Interviewer: What stands out at this site on holo-[acyl-carrier-protein] synthase from Clostridia?

Designer: A helix arginine, which the starting nanobody surrounds with aromatic and charged side chains. The structures and binding effects we discuss are all computed, not measured.

Interviewer: The target sequence is: MIYGIGVDTTSVSRIEKSMKSDSFMRRVFGADELCMFEKKNYSAETVAANFAAKEALSKALGCGIMGFSLCEAQALRGENGVPYYKLSGKLEETIKEKKLRCLLSLTHEGGFATAFAVLEEEEN

The starting nanobody, numbered sequentially along its chain, is: QVQLVESGGGLVQVGGSLRLSCVVSGSIFDLYFIGWYRQAPGKRREMVADIGVDGDTEYAGSVKGRFTISRDNAKKTSYLQMNNVKPEDTGVYYCRLGFSTDYWGQGTQVTVSS

The predicted pose of the binder on its target:
């Protein structure tokens, strides 16, 4: 059963401006995300997509952007480039307590990145 | 929930000054862009000013040199100082939080009269 869904569209140009801030990058993105960005030459589109993923997840949970630290929701890429969440901290505890699975889809076009998050109840 | 509340609008004479405020709740304010937009009747909403995470500012050409955007992260507030206002500055002023188009205030009316 679907617990919640969230969508966010993030401006690539505004993210690109914020990427100048070391504090922004370290506070928003987790270590695995920063490593991935380095391998992708810090593409602003990729960074914007990852930011949108955190916003989309917060909307799907219904908690708003204060419900967890943004770096706790890392958006990573699997073997086929398929995006997925890697969760940590209090956010991970909340998702496990609620027995949820987090699904993620990303795209970018025309100077914007869009993330779509689905929270699904786990049945095991 | 993220909430943005604008205030400080009203009637101002041509050449006068007005200071708008936008108070944000329910967010990690200092990690986000803040923008001010305006909309005159029958026109599209247009960007007026942006202030980034590190305080970098950007202005629409029509207001550059007359308007100043600022932010106070401790108060989770952005200010738009409007100086030397012109009739074309009349409109509803909205603040916007973040990098997406989803977080807007309700708007505050500014009317410039001669």
């Amino acid at each position: 059963m679907i617990y919640g869904i969230g969508v966010d569209t993030t401006s690539v140009s505004r993210i690109e401006k914020s990427m100048k801030s070391d504090s922004f990058m370290r506070r928003v993105f987790g270590a695995d995300e920063l490593c991935m960005f380095e391998k992708k030459n810090y593409s602003a589109e990729t960074v914007a997509a990852n930011f949108a993923a955190k916003e989309a997840l917060s909307k799907a949970l219904g908690c708003g952007i204060m419900g967890f630290s943004l770096c706790e929701a890392q958006a990573l890429r699997g073997e086929n480039g398929v995006p997925y969440y890697k969760l940590s901290g209090k956010l991970e505890e909340t998702i496990k307590e609620k027995k949820l699975r987090c699904l993620l889809s990303l795209t970018h076009e025309g100077g914007f990145a869009t993330a779509f998050a689905v929270l699904e109840e786990e049945e095991n | 929930q993220v909430q943005l509340v604008e205030s400080g609008g009203g009637l101002v004479q041509v050449g006068g000054s007005l200071r708008l405020s936008c108070v944000v709740s329910g967010s990690i304010f200092d990690l986000y862009f803040i923008g001010w937009y305006r909309q005159a009747p029958g026109k599209r909403r247009e960007m007026v000013a942006d202030i980034g995470v590190d305080g970098d500012t950007e202005y629409a050409g029509s207001v550059k040199g007359r308007f100043t955007i600022s932010r106070d992260n401790a108060k989770k507030t952005s200010y738009l100082q409007m100086n030397n206002v012109k009739p074309e500055d009349t409109g509803v002023y909205y603040c916007r939080l973040g990098f997406s188009t989803d977080y807007w205030g309700q708007g505050t009316q500014v009317t410039v009269s001669s």

What does D30→N + D102→E do to complex formation?

Designer: It is predicted to be strongly disfavoured. In the baseline, our best design so far, CDR1's D30 forms a salt bridge with target R27, and CDR3's D102 with target K59. Asparagine removes a charge and glutamate lengthens an acid, but without a reliable model of this complex, neither can be singled out.

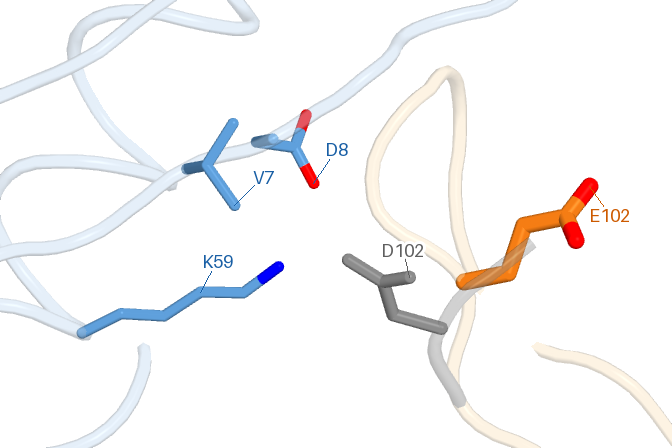
D102→E overlaid on the earlier complex near target D8 and K59, with the old side chain gray, the new orange and target residues blue. These views use one predicted model apiece and draw its polar contacts as dashes; the discussion ignores those that don't recur across predictions.

Interviewer: Is L97→I + Y103→L tolerated without loss of affinity?

Designer: No, predicted affinity falls. Both CDR3 residues only graze target I65, with Y103 also brushing target E55. Such light contacts don't explain the loss, and the candidate's placement is uncertain.

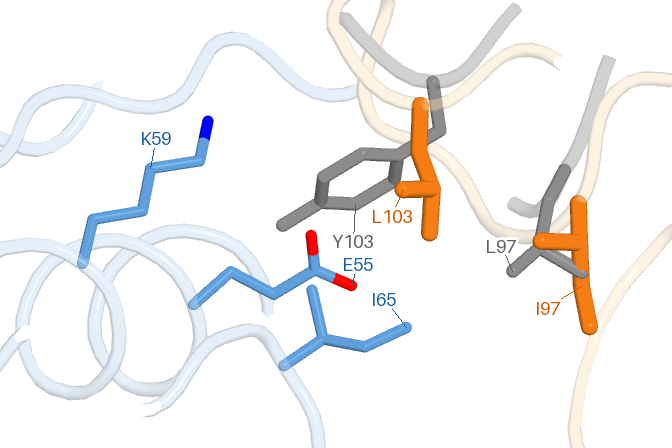
L97→I + Y103→L near target E55, K59 and I65.

Interviewer: Briefly: F99→E + D102→R and binding?

Designer: The prediction is that it suffers. CDR3's F99 nestles among target R14, I15, S18, F24 and F51, a largely greasy spot for an acid. Arginine at 102 would face target K59 with like charge. Either could hurt, though no dependable arrangement emerges.

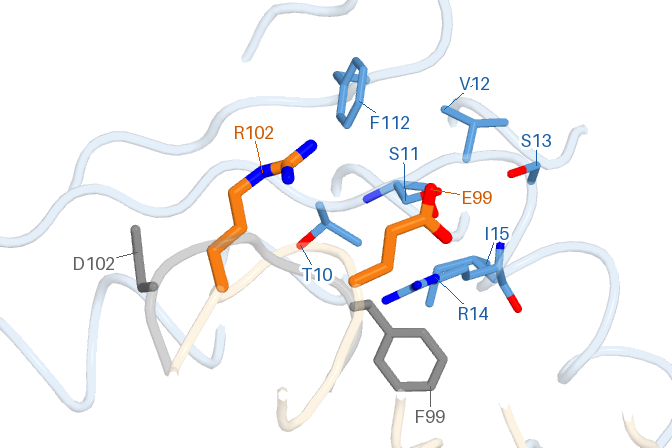
F99→E + D102→R overlaid on the earlier complex near target T10, R14 and I15.

Interviewer: Does F99→I make the binder less effective?

Designer: No, more effective in the model, so it becomes the baseline. Isoleucine keeps the hydrophobic contacts with target I15, F24 and F51, while no longer packing against R14 and S18. Binder S100 gains a hydrogen bond to target T10, and binder V53 and D54 reach target S21 and K20 respectively. The smaller side chain may let the loops settle closer.

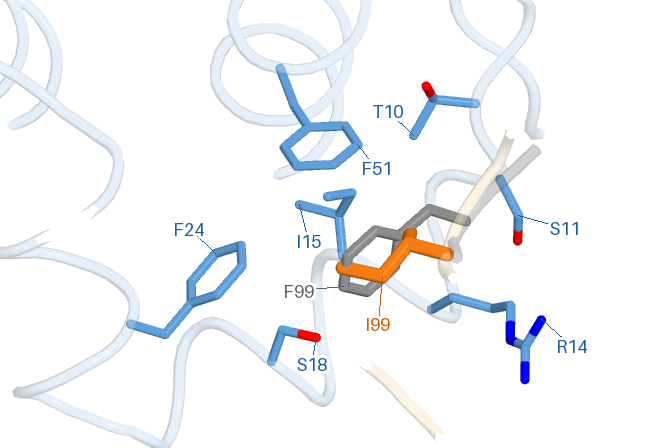
F99→I among target R14, I15, F24 and F51.

Interviewer: What is the forecast for F33→W?

Designer: Complex formation is predicted to be about the same, so the baseline stays. This CDR1 ring still lies against target R14 and K17, and tryptophan adds a hydrogen bond to target S18. Salt bridges appear elsewhere, but binder V53 loses target S21 and binder S100 loses its bond to target E55, perhaps cancelling the gains.

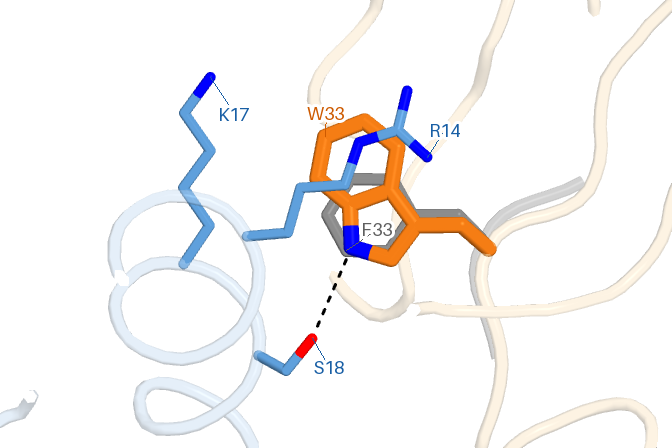
F33→W beside target R14, K17 and S18.

Interviewer: Is Y103→W tolerated?

Designer: Yes, with computed affinity essentially unchanged, and it isn't kept. Either ring rests on target I65, so the extra bulk seems to add little.

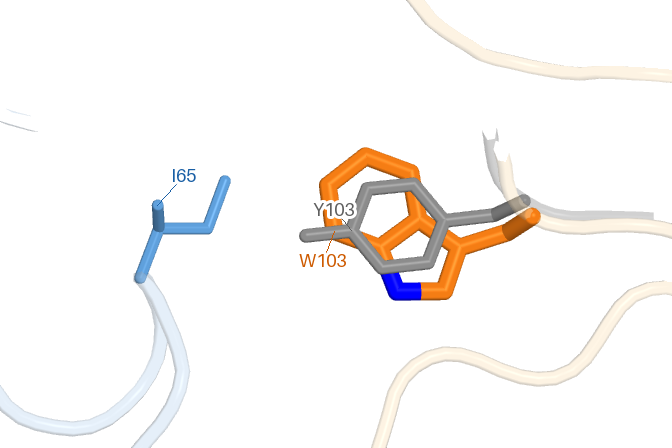
Y103→W beside target I65.

Interviewer: In short, S27→D and binding?

Designer: Predicted binding improves, and the edit is kept. This CDR1 position hydrogen-bonds through its backbone to target R27 before and after. An acid near that arginine plausibly helps, although no salt bridge shows in this model. Elsewhere, binder T101 gains contact with target K59.

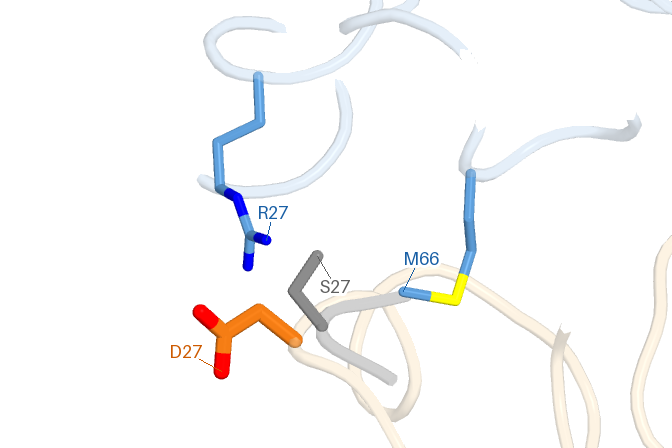
S27→D near target R27 and M66.

Interviewer: Does F33→K + I99→V leave the binder less effective?

Designer: Yes, far less by prediction, with no trustworthy placement. Lysine puts positive charge where a ring lay against target R14 and K17, while valine offers less to the hydrophobic patch of target I15, F24 and F51. Both are plausible causes.

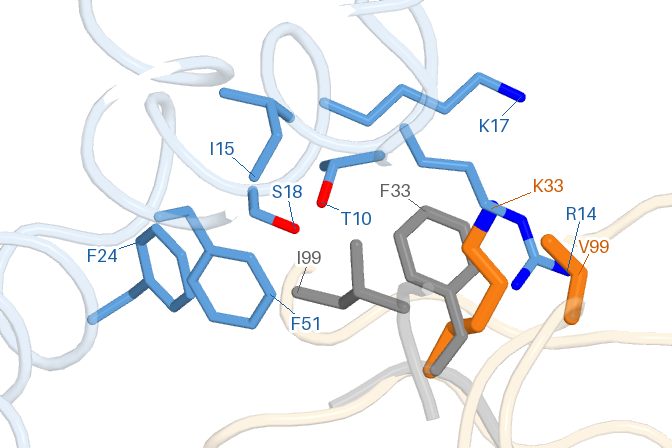
F33→K + I99→V overlaid on the earlier complex near target R14, K17, F24 and F51.

Interviewer: How should S100→Y + Y103→E affect complex formation?

Designer: It is expected to be heavily disfavoured. CDR3's small S100 hydrogen-bonds to D8 and T10 on a target strand, where tyrosine may not fit. Glutamate at 103 removes the ring covering target I65. The modelled complex is too uncertain to separate these effects.

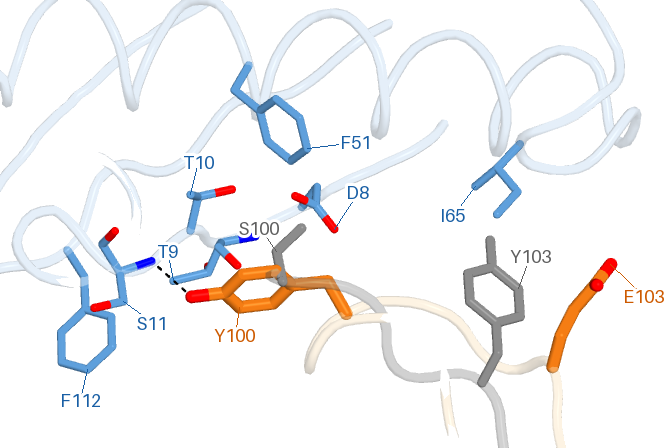
S100→Y + Y103→E near target D8, T10 and I65.

Interviewer: Does affinity hold with F33→Y + S100→L?

Designer: No, predicted affinity drops sharply. Tyrosine preserves the ring facing target R14 and K17, whereas leucine cannot make serine's side-chain hydrogen bonds. I suspect position 100, but the edits come together and the geometry is unresolved.

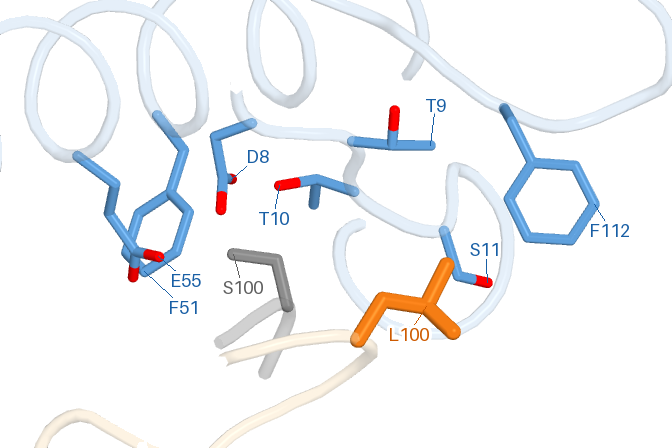
S100→L near target D8, T10 and F51.

Interviewer: Briefly: Y32→K + F33→L?

Designer: Binding is predicted to be badly impaired. Both CDR1 rings go: Y32 from against target F51 and I65, and F33 from against target R14 and K17. Lost flat surface and a charge among hydrophobic neighbours could explain it, but there is no convincing complex to inspect.

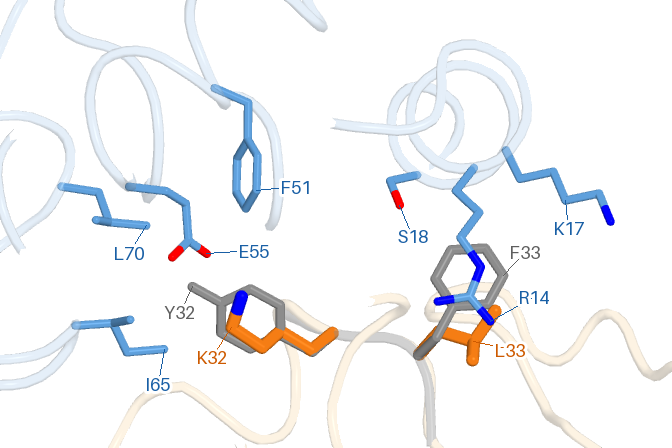
Y32→K + F33→L overlaid on the earlier complex near target R14, K17, F51 and I65.

Interviewer: Is the binder less effective with D30→E + V53→Q?

Designer: No, it is modelled as more effective, and both edits enter the baseline. E30 retains the salt bridge to target R27, which binder D27 now joins. In CDR2, glutamine keeps valine's contact with target S18 and adds a hydrogen bond. These polar gains may outweigh the packing lost between binder L31 and target F24, and binder I99 and target I15. The credit stays with the pair.

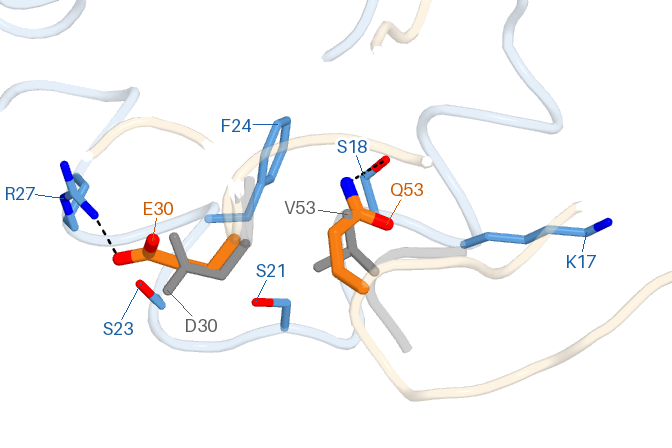
D30→E + V53→Q near target S18, S21 and R27.

Interviewer: What do you predict for D27→E + E30→D?

Designer: Complex formation is predicted to be disfavoured. Position 30 still pairs with target R27, but position 27 loses its salt bridge and keeps just the backbone bond. Total charge is identical, so the reach of each acid seems to matter.

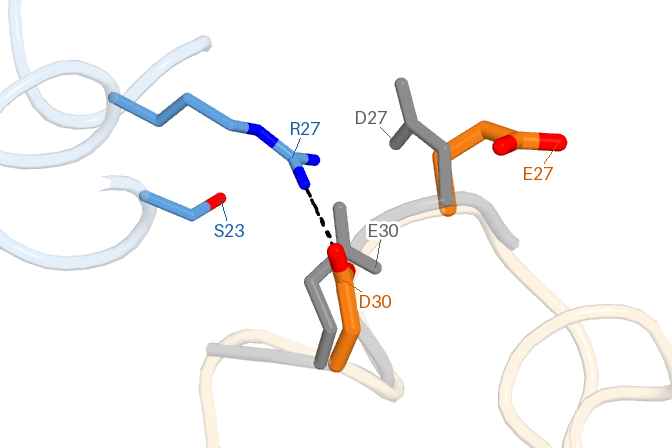
D27→E + E30→D near target S23 and R27.

Interviewer: Is F33→W + D54→E tolerated?

Designer: Yes, and predicted affinity even improves, so both are carried forward. Tryptophan again adds its hydrogen bond to target S18. CDR2's longer E54 touches target S21 as well as K20, and binder E58 gains a salt bridge to target R14, though I99 loses its backbone bond to that arginine. Tryptophan alone was neutral earlier, so the benefit may come from E54, the combination or the changed surroundings.

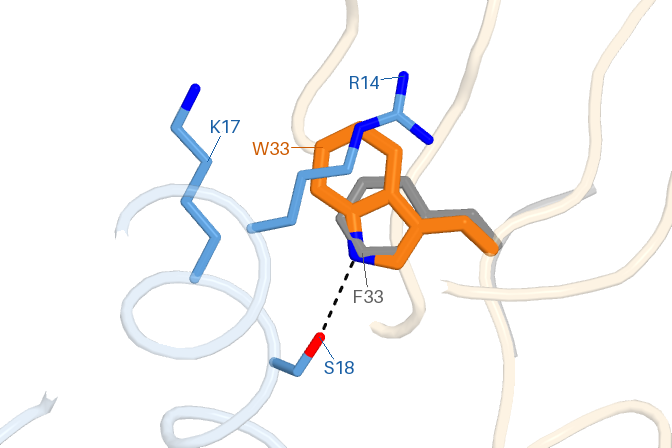
F33→W against target R14, K17 and S18.

Interviewer: In brief, L31→T + D56→E and binding?

Designer: The model has it greatly weakened. CDR1's L31 leans on target R27, while threonine meets target F24 instead. CDR2's D56 touches target K17 and forms a salt bridge with K20, but glutamate hardly reaches either. Binder I28 also loses target M66. Both loops seem to fit less well, despite a new hydrogen bond from binder Y32 to target E55.

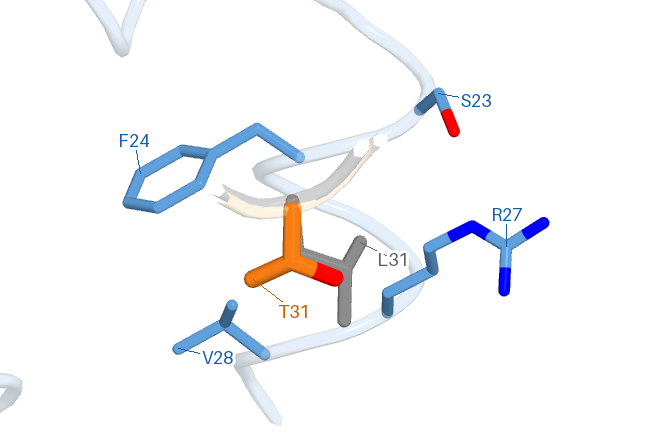
L31→T near target F24, R27 and V28.

Interviewer: Does T101→S make the binder less effective?

Designer: No, it is about equally effective by computation, and the baseline stands. CDR3's T101 hydrogen-bonds to target D8, E55 and K59, while serine keeps only the bond to E55. The other contacts apparently contribute little.

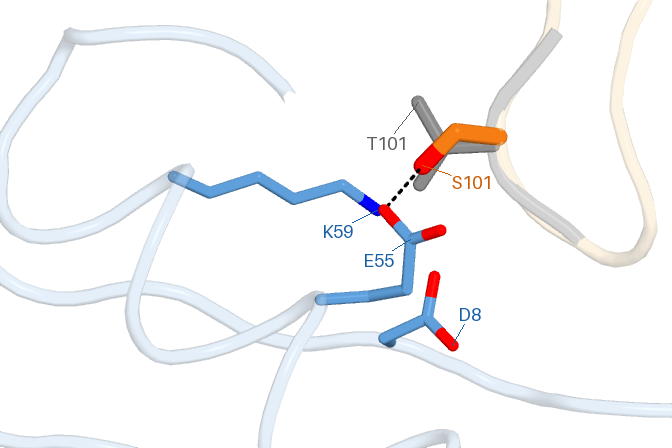
T101→S near target D8, E55 and K59.

Interviewer: What happens to complex formation with T101→S + Y103→W?

Designer: It is predicted to be largely unaffected, so neither is kept. Serine again bonds only to target E55. Tryptophan gives up tyrosine's packing and hydrogen bond with target I65 and rests on target M66, apparently a fair exchange.

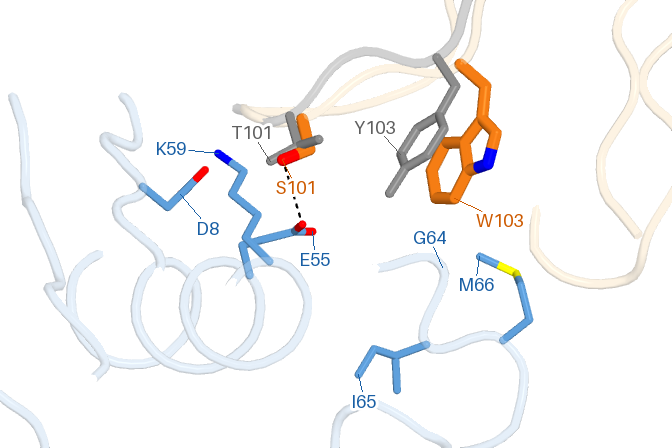
T101→S + Y103→W near target E55, I65 and M66.

Interviewer: Which design comes out best overall?

Designer: The one carrying S27→D + D30→E + F33→W + V53→Q + D54→E + F99→I. It is predicted to bind far better than the start, with a confidently modelled interface.

Its sequence is: QVQLVESGGGLVQVGGSLRLSCVVSGDIFELYWIGWYRQAPGKRREMVADIGQEGDTEYAGSVKGRFTISRDNAKKTSYLQMNNVKPEDTGVYYCRLGISTDYWGQGTQVTVSS

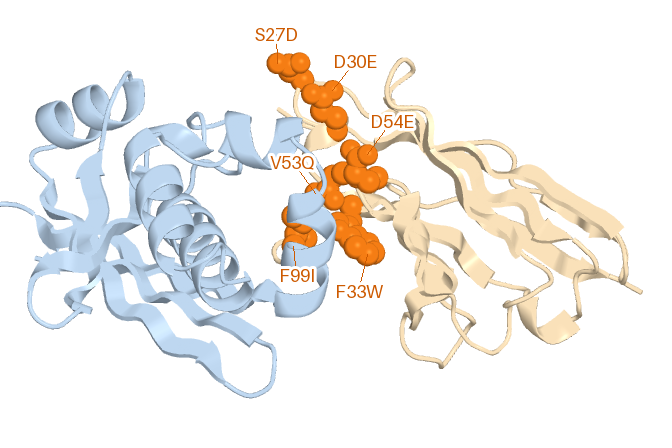
The final complex, with the target pale blue, the binder pale orange and side chains that differ from the start as orange spheres.

Interviewer: So what does this target want from a binder?

Designer: The predictions favour hydrophobic packing bordered by well-placed acids. Binder position 99 suits isoleucine against target I15, F24 and F51. Rings at 32 and 103 cover target I65, and a ring at 33 lies along target R14 and K17. Around them, binder D27 and E30 pair with target R27, D50 and E58 with target R14, and D56 with target K20, while Q53 and E54 meet target S18 and S21. Binder S100 supplies a small hydroxyl side chain for target D8 and T10, and position 101 accepts threonine or serine.

The predictions discourage charges in the hydrophobic positions, bulk at 100, losing the aromatic rings, and treating aspartate and glutamate as interchangeable. Those warnings come from paired edits, so each is an inference about which change does the harm.